The starting design is a nanobody (VHH) modelled against bacterial thioredoxin, a small redox protein. It sits mainly on the target's surface loops, with CDR3 stretched along one of them and CDR1 and CDR2 reaching toward another.

Target sequence: MVHINSEADFKIQVLDANKICLVDLFSNRCPPCKVLAPTISSLADRYAGKVTMCKVDVDQAPAVAQQYGVSAIPTVLIINNGKEIKRLIGLQPEPEYVAVLDKLVGEDKK

Starting nanobody: QVQLVESGGGVVQAGGSLRLSCAASGSFDKILVMAWYRQAPGNVRRLVAAIDLIVRVINYEDSVRGRFTISRDNAENTVSLQMNSLKPEDTAIYYCNVKALDISRGGVLVSWGQGTQVTVSS

Here is the predicted structure of the unmutated complex.
């Protein structure tokens, strides 16, 4: 689990990283974000070594949310090699994230 | 979406007072948090004061406790920050922040004001 504290840190850890990143845009003052947290932890375990899980606190790093036009939280961005390929807005069940991530990671298992 | 209108910034001498105001409007189910943040040059944006309506708690940054008072007018969805005994260290851009529940948008709307400059001269 990677905690992003700034726009500069986001660039290094997500945009320049040449990997699949799941970016959880959240706040500590957001009840549905707290409900999602166990799902993000489960995904981090499930995709260890394949997908990097990142958390962005929109109260500390609002420029990241602004850059992606995110005004509602929680929002999960799936970023592959620095490009957003999917976003999931609001509280979603775990299978929705798994379906997206399995396509990206499991393309070899046709 | 939540629209925010900020007012009350300006230039003041050390020891003076200012009152910031922020009016929230738009489409949402209810307000969850109203807060003020500030950002000094070369620093990250930091919490100054917040009213958490979920747990009914008011929080202040340690450096402003006893000098600043956050308050809310529920009828107008307006949050204010009364800033007394101002110091040069309080110089910053002050941002209103509102979190509002909007079930149709899938969660919590986060909105920021455009910021208002507060300058405290010695």
């Amino acid at each position: 689990m990677v905690h992003i504290n700034s726009e500069a840190d986001f660039k290094i850890q997500v945009l320049d990283a040449n990997k699949i990143c799941l970016v959880d845009l959240f706040s500590n003052r957001c009840p549905p974000c707290k409900v999602l947290a166990p799902t993000i932890s489960s995904l981090a375990d499930r995709y260890a070594g394949k997908v990097t899980m990142c958390k962005v606190d929109v109260d500390q790093a609002p420029a990241v949310a602004q850059q992606y036009g995110v005004s509602a939280i929680p929002t999960v961005l799936i970023i592959n090699n620095g490009k957003e390929i999917k976003r999931l807005i609001g509280l979603q069940p775990e299978p929705e994230y798994v379906a997206v991530l399995d396509k990206l990671v499991g393309e070899d298992k046709k | 979406q939540v629209q925010l209108v900020e007012s009350g910034g300006g230039v003041v001498q050390a020891g003076g007072s200012l009152r910031l105001s922020c009016a929230a409007s738009g489409s949402f189910d209810k307000i969850l948090v109203m807060a003020w943040y500030r950002q000094a040059p070369g620093n990250v944006r930091r919490l100054v004061a917040a009213i958490d309506l979920i747990v009914r708690v008011i929080n202040y940054e340690d450096s402003v406790r006893g000098r600043f008072t956050i308050s809310r007018d529920n009828a107008e969805n307006t949050v204010s920050l009364q800033m007394n005994s101002l110091k040069p260290e309080d110089t910053a851009i002050y941002y209103c922040n509102v979190k509002a529940l909007d079930i149709s948008r899938g969660g919590v709307l986060v909105s920021w004001g455009q910021g208002t400059q507060v300058t405290v001269s010695s």

All the structures and effects described here are computed from a structural model, so they are plausible but have not been checked by experiment. Residues are numbered sequentially along each chain, without an antibody numbering scheme.

In CDR3, Val108 and Val110 form backbone hydrogen bonds with target Ile73 and Ser71, respectively. Val108 nestles against target Cys30, Pro32 and Ile73, Val110 against Val58 and Ile73, and Leu109 against Ala72, while Lys99 makes a salt bridge with target Asp59. The target's Arg29 touches binder Val33 and Lys99, pairs with Asp52 and hydrogen-bonds to Asn59. Elsewhere, binder Ile54 meets target Pro31, and the framework's Trp112 and Gln1 reach target Pro62 and Ser71. Each round mutates the best design so far, called the reference, and is judged against it.

Round 1 combines D52T and V110A, and is predicted to be severely damaging. The model cannot place this variant reliably, so only the old contacts offer clues. Threonine lacks the charge that paired with target Arg29, and alanine may be too short to cover target Val58 and Ile73.

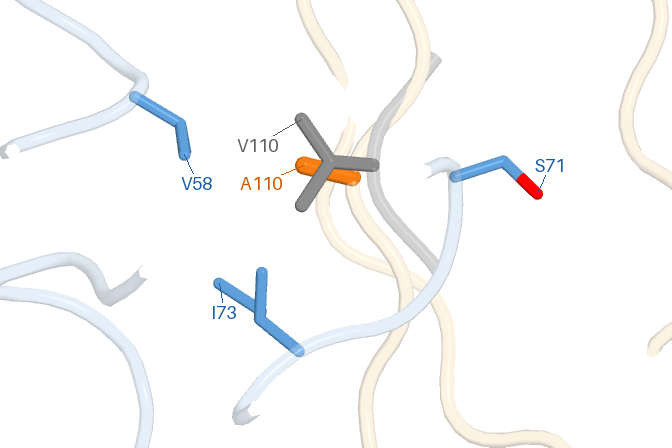
V110A, overlaid on the reference pose near target Val58, Ser71 and Ile73, with the old side chain gray, the new one orange and target residues blue. Here and below, any dashes link polar atoms that lie close in one sampled model; the description keeps to bonds found in a majority of the models.

In round 2, K99H with V108L comes out far behind in the prediction, again without a dependable pose. Histidine is shorter than lysine and mostly neutral, so it probably loses the salt bridge to target Asp59. Leucine stays hydrophobic, but may fit less neatly among target Cys30, Pro32 and Ile73.

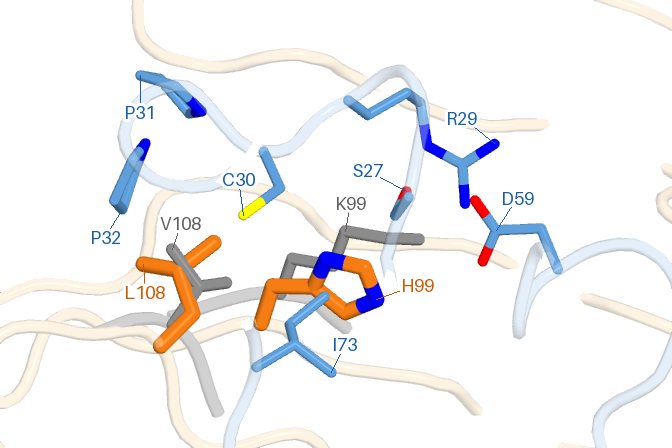
V108L and K99H beside target Cys30, Pro32, Asp59 and Ile73.

Round 3, V33D and K99Q, is predicted to weaken binding greatly, and the nanobody's position becomes uncertain. Aspartate might in principle attract target Arg29, but it gives up valine's nonpolar contact there, and glutamine has no charge to offer target Asp59.

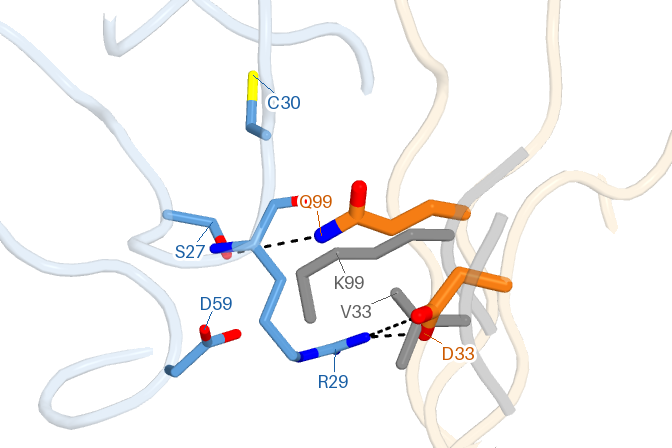
K99Q and V33D with target Ser27, Arg29 and Asp59.

A50V, D52R, R105E and V110I make up round 4, which comes out behind in the prediction. Ile110 keeps valine's contacts, while Val50 and Glu105 have little or no contact with the target. Arg52, however, puts a positive charge beside target Arg29, where there had been a salt bridge, and binder Val33, Ile54 and Asn59 lose their contacts. Repulsion is a reasonable suspect, though it is not tested alone.

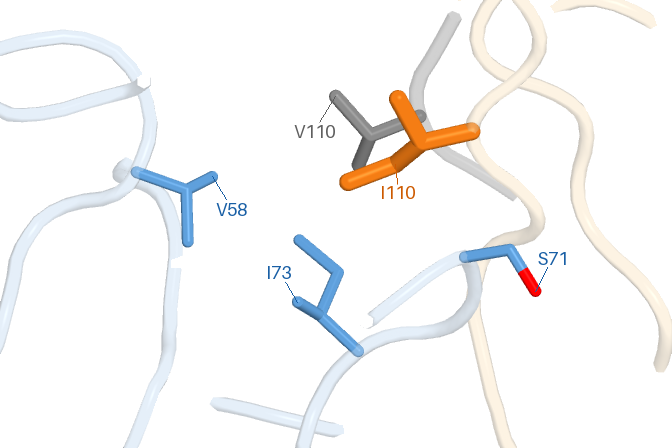
V110I next to target Val58, Ser71 and Ile73.

Round 5 brings V55T and R56G, a pair predicted to be advantageous. Neither CDR2 position holds a steady target contact before or after, so the contacts do not readily explain the gain. Binder Lys99 now rests against target Ser27, while Asp52 and Asn59 lose their bonds to target Arg29 and Ile54 leaves target Pro31. Those CDR2 interactions appear dispensable in this setting. Both mutations are carried into the new reference.

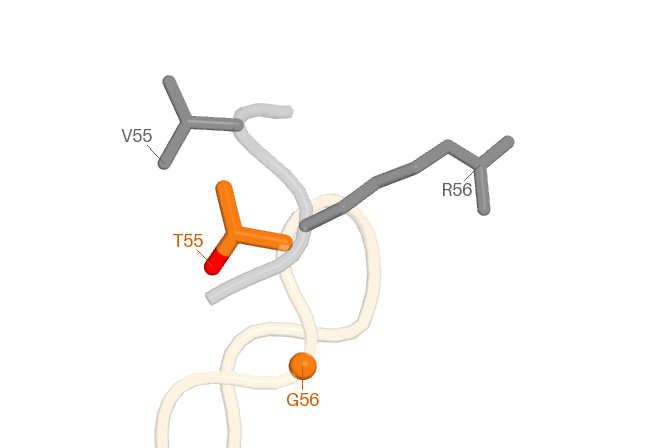
V55T and R56G, with no target residue near enough to be drawn.

G106N and G107D, in round 6, are predicted to be highly damaging, and no clear docking emerges. In the reference, Gly106 bonds to the backbone of target Leu91, and Gly107 grazes target Pro32, Ile73 and Pro74. A charge may be costly in such nonpolar surroundings, and replacing both glycines also restricts how the loop can bend.

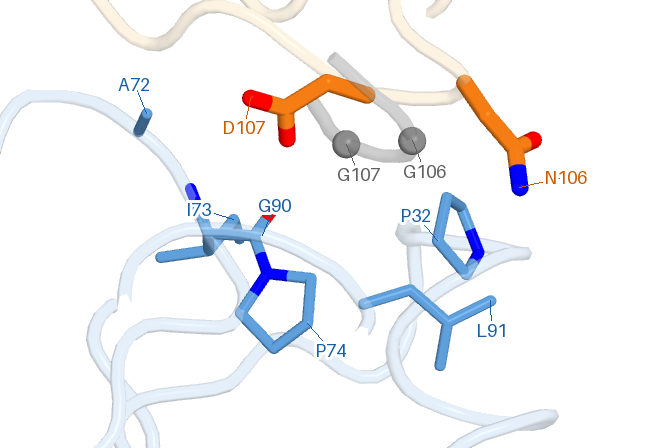
G106N and G107D, overlaid on the reference pose near target Pro32, Ile73, Pro74 and Leu91.

Round 7 pairs N59E with V108K and falls far behind in the prediction. The model settles on no convincing arrangement. Asn59 was only brushing target Arg29, so the likelier problem is a charged lysine in the hydrophobic spot that Val108 filled.

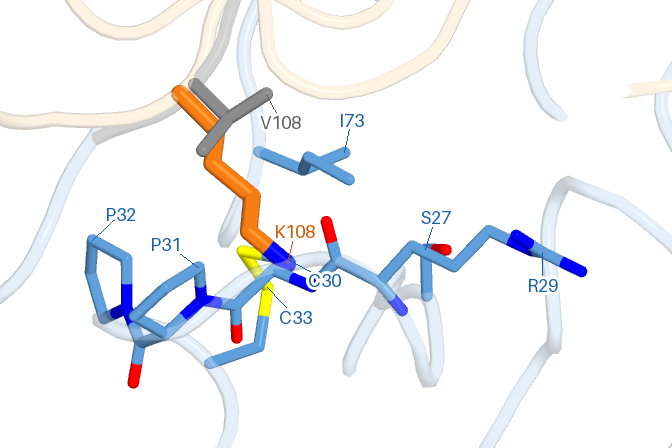
V108K, overlaid on the reference pose among target Cys30, Pro32 and Ile73.

With K99P and L109F, round 8 is predicted to weaken binding sharply, leaving the pose unresolved. Proline cannot make lysine's salt bridge to target Asp59, and it constrains the backbone at the base of CDR3. Phenylalanine adds bulk where Leu109 only skimmed target Ser71 and Ala72.

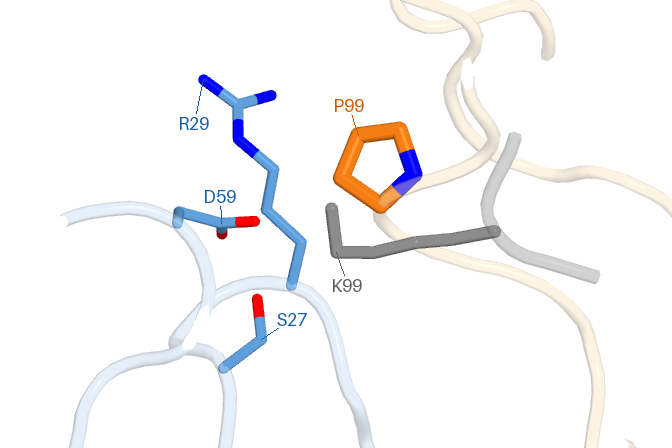
K99P, overlaid on the reference pose near target Ser27, Arg29 and Asp59.

Round 9 tries L32A and D52L, which are predicted to be very damaging and yield no trustworthy complex. The contacts say little about why: Leu32 only lightly touched target Arg29 and Pro31, and Asp52 no longer had a steady partner. These residues may help shape the binder's own loops.

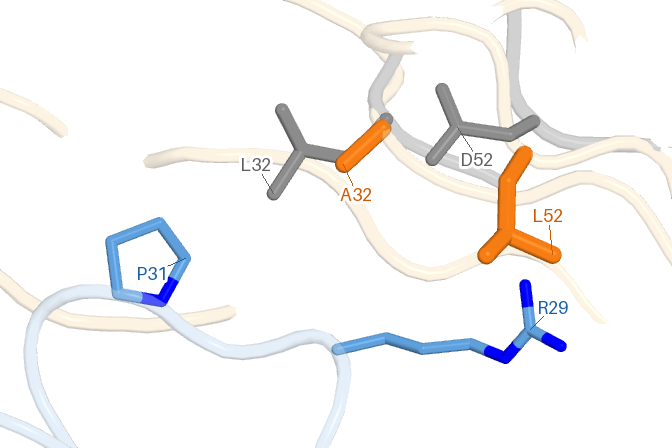
D52L and L32A, overlaid on the reference pose near target Arg29 and Pro31.

In round 10, D52H and V110H come out far behind in the prediction, with no reliable placement. His110 would bring a polar ring to where valine lay against target Ile73, which may be a poor match. Losing binder Asp52 could also matter.

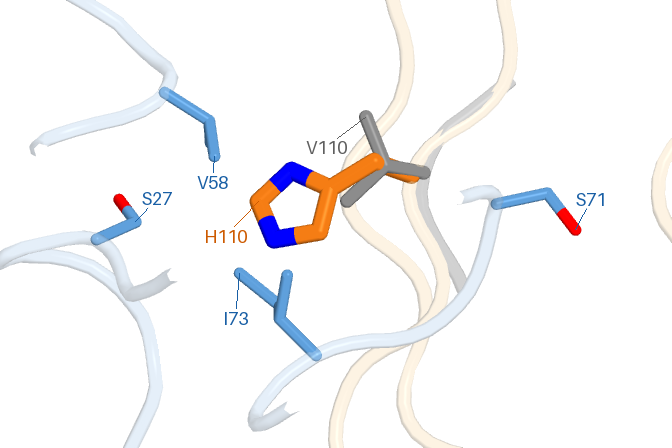
V110H, overlaid on the reference pose near target Val58, Ser71 and Ile73.

Round 11 introduces K99P, R105I, G106T and V110L, and is predicted to be severely damaging. The nanobody docks differently. Pro99 now makes a backbone hydrogen bond with target Leu91, formerly the partner of Gly106, while Ile105 bonds through its backbone to target Arg29. Thr106 has no lasting contact and Leu110 just reaches target Pro31. This arrangement seems a poor substitute for the bonds to target Asp59 and Ser71.

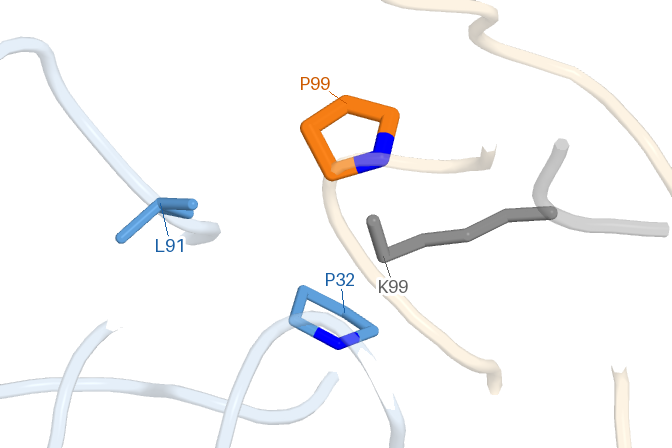
K99P near target Pro32 and Leu91, with the reference binder overlaid on the variant's pose.

Round 12 takes G106N and V110L on their own and is predicted to strengthen binding. Both positions keep their backbone hydrogen bonds and add packing, Asn106 against target Leu91 and Leu110 against target Ser71. That closer fit may account for the gain, and both mutations join the reference. Each appeared earlier in a losing combination, which suggests that their companions caused the trouble in rounds 6 and 11.

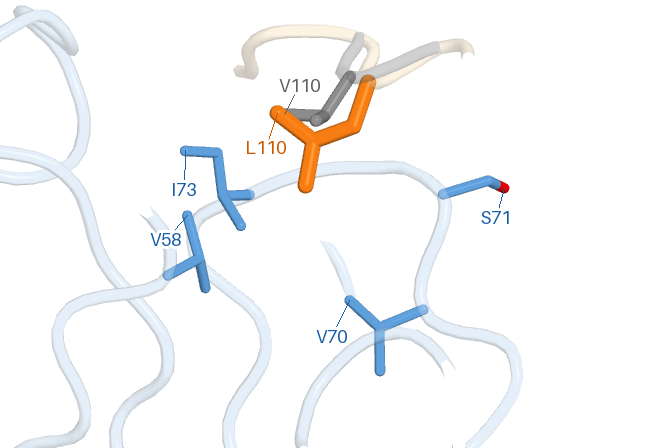
V110L beside target Val58, Val70, Ser71 and Ile73.

L53V, I54V, G107L and L110V, in round 13, come out ahead in the prediction. The two CDR2 positions stay clear of the target, and position 110 returns to valine, keeping its backbone bond and its contact with target Ile73. Leu107 lies against target Ala72 and Gly90, whereas glycine made only glancing contacts nearby. This added nonpolar surface is the most visible explanation, though the round does not isolate it. All four mutations are carried forward.

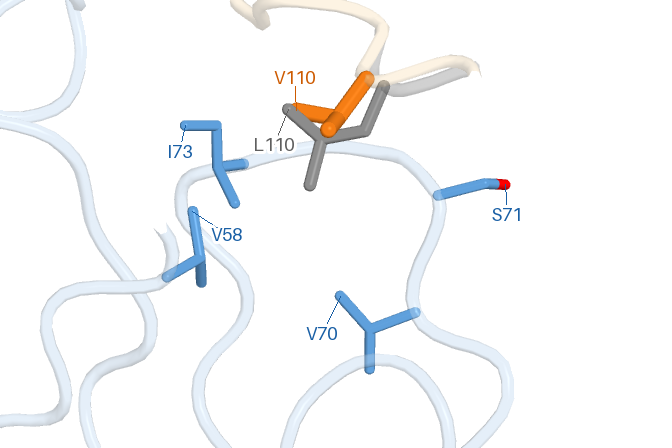
L110V beside target Val58, Val70, Ser71 and Ile73.

Round 14, with V33F, L101Y, V108I and V110Y, is predicted to weaken binding substantially. Phe33 stays on target Arg29 and Tyr101 has no steady partner. Ile108 extends to target Pro31, while Tyr110 spreads over target Val58 and the stretch from Val70 to Ile73, hydrogen-bonding to the Val70 backbone. Yet binder Asn106 loses its backbone bond to target Leu91, and Leu107 shifts from target Ala72 to Ile89. The bigger side chains may gain their contacts by displacing the rest of the loop.

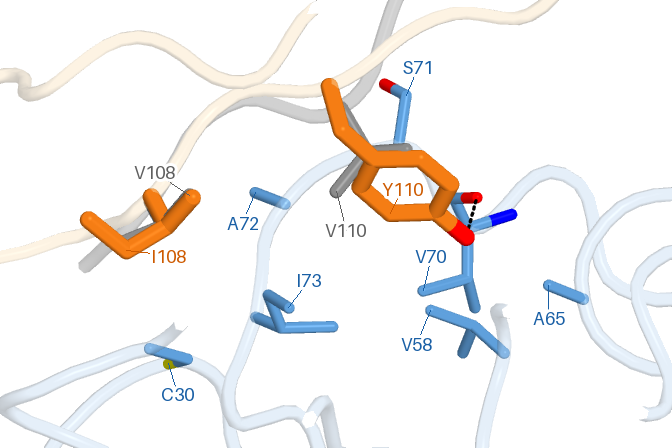
V108I and V110Y with target Cys30, Val58, Val70, Ser71 and Ile73.

V108Y and V110W put round 15 far behind in the prediction. Both aromatic residues lie against the target and retain their backbone bonds. However, binder Lys99 parts from target Asp59 and Ser27, and Val33 from target Arg29. The rings probably crowd out these neighbouring interactions, so touching more of the target locally does not make a better interface.

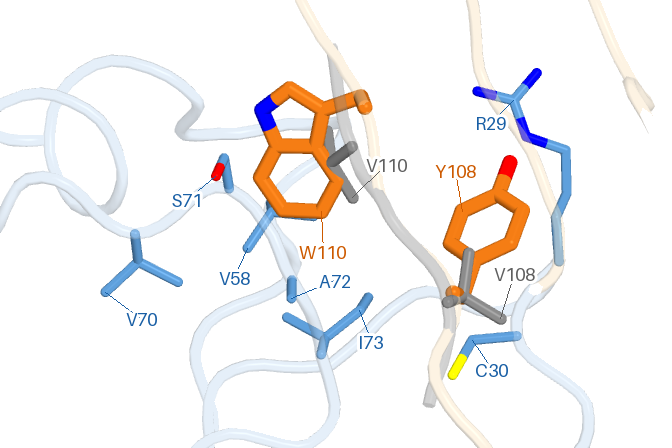
V108Y and V110W with target Arg29, Cys30, Val58, Ser71 and Ile73.

Round 16 combines L32K, L101I, V108I and L109G, a set predicted to be highly damaging. With no credible pose, the cause is hard to assign. Lys32 could repel target Arg29, Ile108 could crowd valine's niche, and Gly109 could loosen the segment that pairs with the target's backbone.

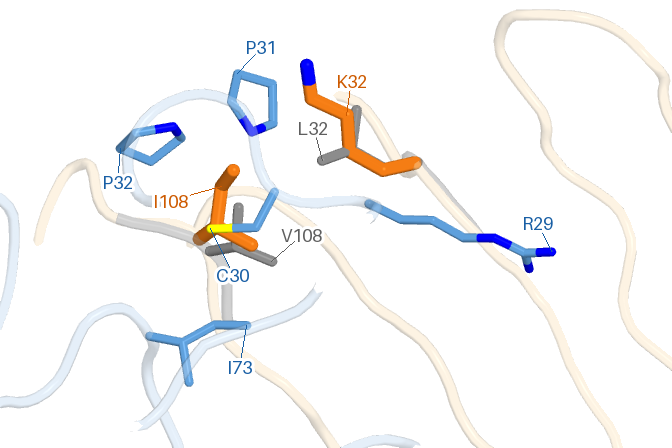
V108I and L32K, overlaid on the reference pose near target Arg29, Cys30, Pro32 and Ile73.

In round 17, R105Y and V108N are predicted to weaken binding. Position 105 remains marginal, trading a faint touch on target Gly90 for one on Pro32. Asn108 keeps the backbone bond to target Ile73 and adds a hydrogen bond to the backbone of target Arg29, but no longer packs against Pro32. Asparagine seems small enough to fit, though perhaps too polar to replace valine.

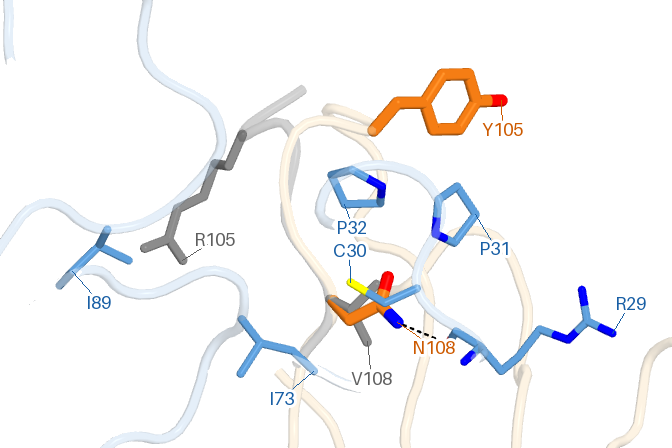
V108N and R105Y with target Arg29, Cys30, Pro32 and Ile73.

Round 18 applies V33R, D52W, L107V and V110Q, and comes out far behind in the prediction. Arg33 forms a salt bridge with target Asp59, Trp52 leans on target Arg29, and Val107 meets target Ala72 and Ile73. Against that, Gln110 gives up the packing on target Ile73, and Asn106 loses its backbone bond to target Leu91. The new contacts apparently cannot make up for a less well seated CDR3.

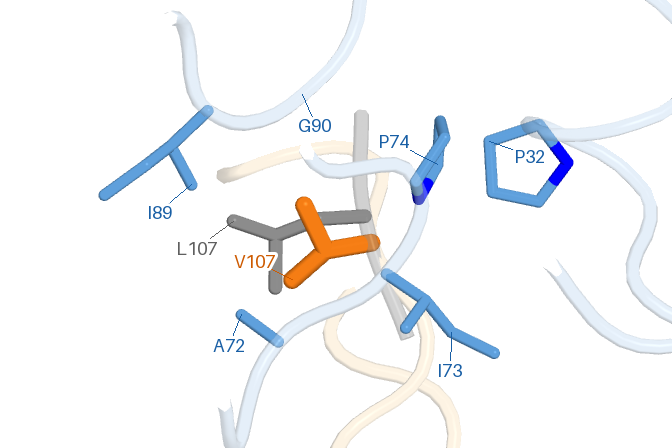
L107V among target Pro32, Ala72, Ile73 and Gly90.

L32N and K99G, in round 19, are predicted to be very damaging. Asn32 gains a hydrogen bond to the backbone of target Arg29, but glycine leaves nothing to reach target Ser27 or Asp59. The missing lysine is the likelier cause, in line with every other round that replaces it.

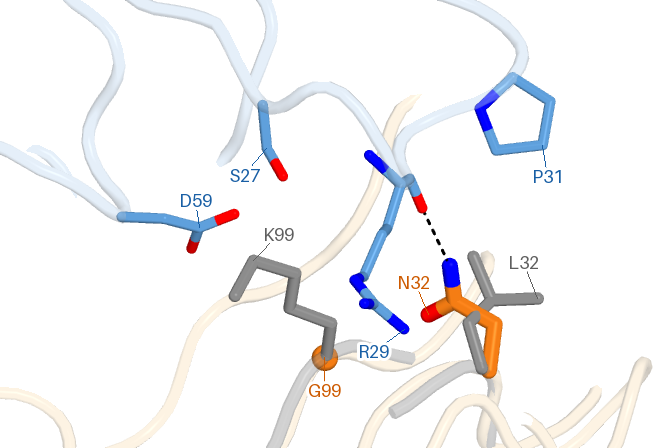
K99G and L32N with target Ser27, Arg29, Pro31 and Asp59.

The best design overall is the one from round 13, which comes out far ahead of the start in the prediction and has a confidently modelled interface. It carries L53V, I54V, V55T, R56G, G106N and G107L.

Final nanobody: QVQLVESGGGVVQAGGSLRLSCAASGSFDKILVMAWYRQAPGNVRRLVAAIDVVTGVINYEDSVRGRFTISRDNAENTVSLQMNSLKPEDTAIYYCNVKALDISRNLVLVSWGQGTQVTVSS

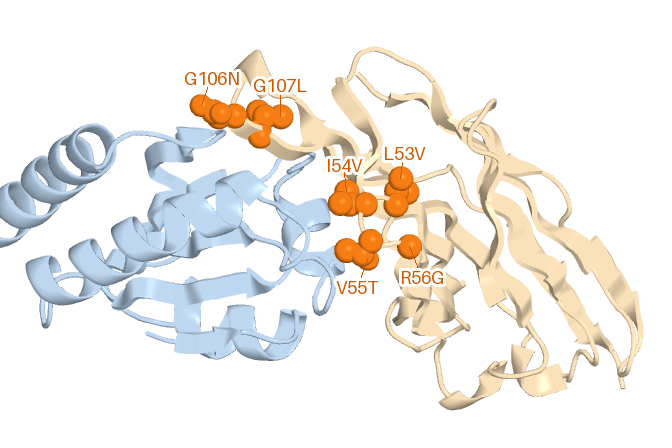
The whole final complex, with the target pale blue, the binder pale orange and the side chains that differ from the start shown as orange spheres.

Against this thioredoxin, the predictions favor a CDR3 held by backbone hydrogen bonds from binder positions 106, 108 and 110 to target Leu91, Ile73 and Ser71. They favor compact hydrophobic side chains along it: valine at 108, against target Cys30, Pro32 and Ile73, and valine or leucine at 110. Asparagine at 106 and leucine at 107 extend the packing to target Leu91, Ala72 and Gly90. Lysine is preferred at 99 for its reach to target Asp59, while Val33 on target Arg29 and Trp112 on target Pro62 complete the interface.

The predictions disfavor removing binder Lys99, putting aromatic or polar side chains at 108 or 110, placing an acid at 107, or bringing positive charge close to target Arg29. They also suggest leaving binder Leu32 and Asp52 alone, despite their slight contact. Because the mutations always come in groups, these preferences are inferred from patterns across rounds. The broadest is that added contact tends to be favored only when the CDR3 backbone bonds and the Lys99 salt bridge stay in place.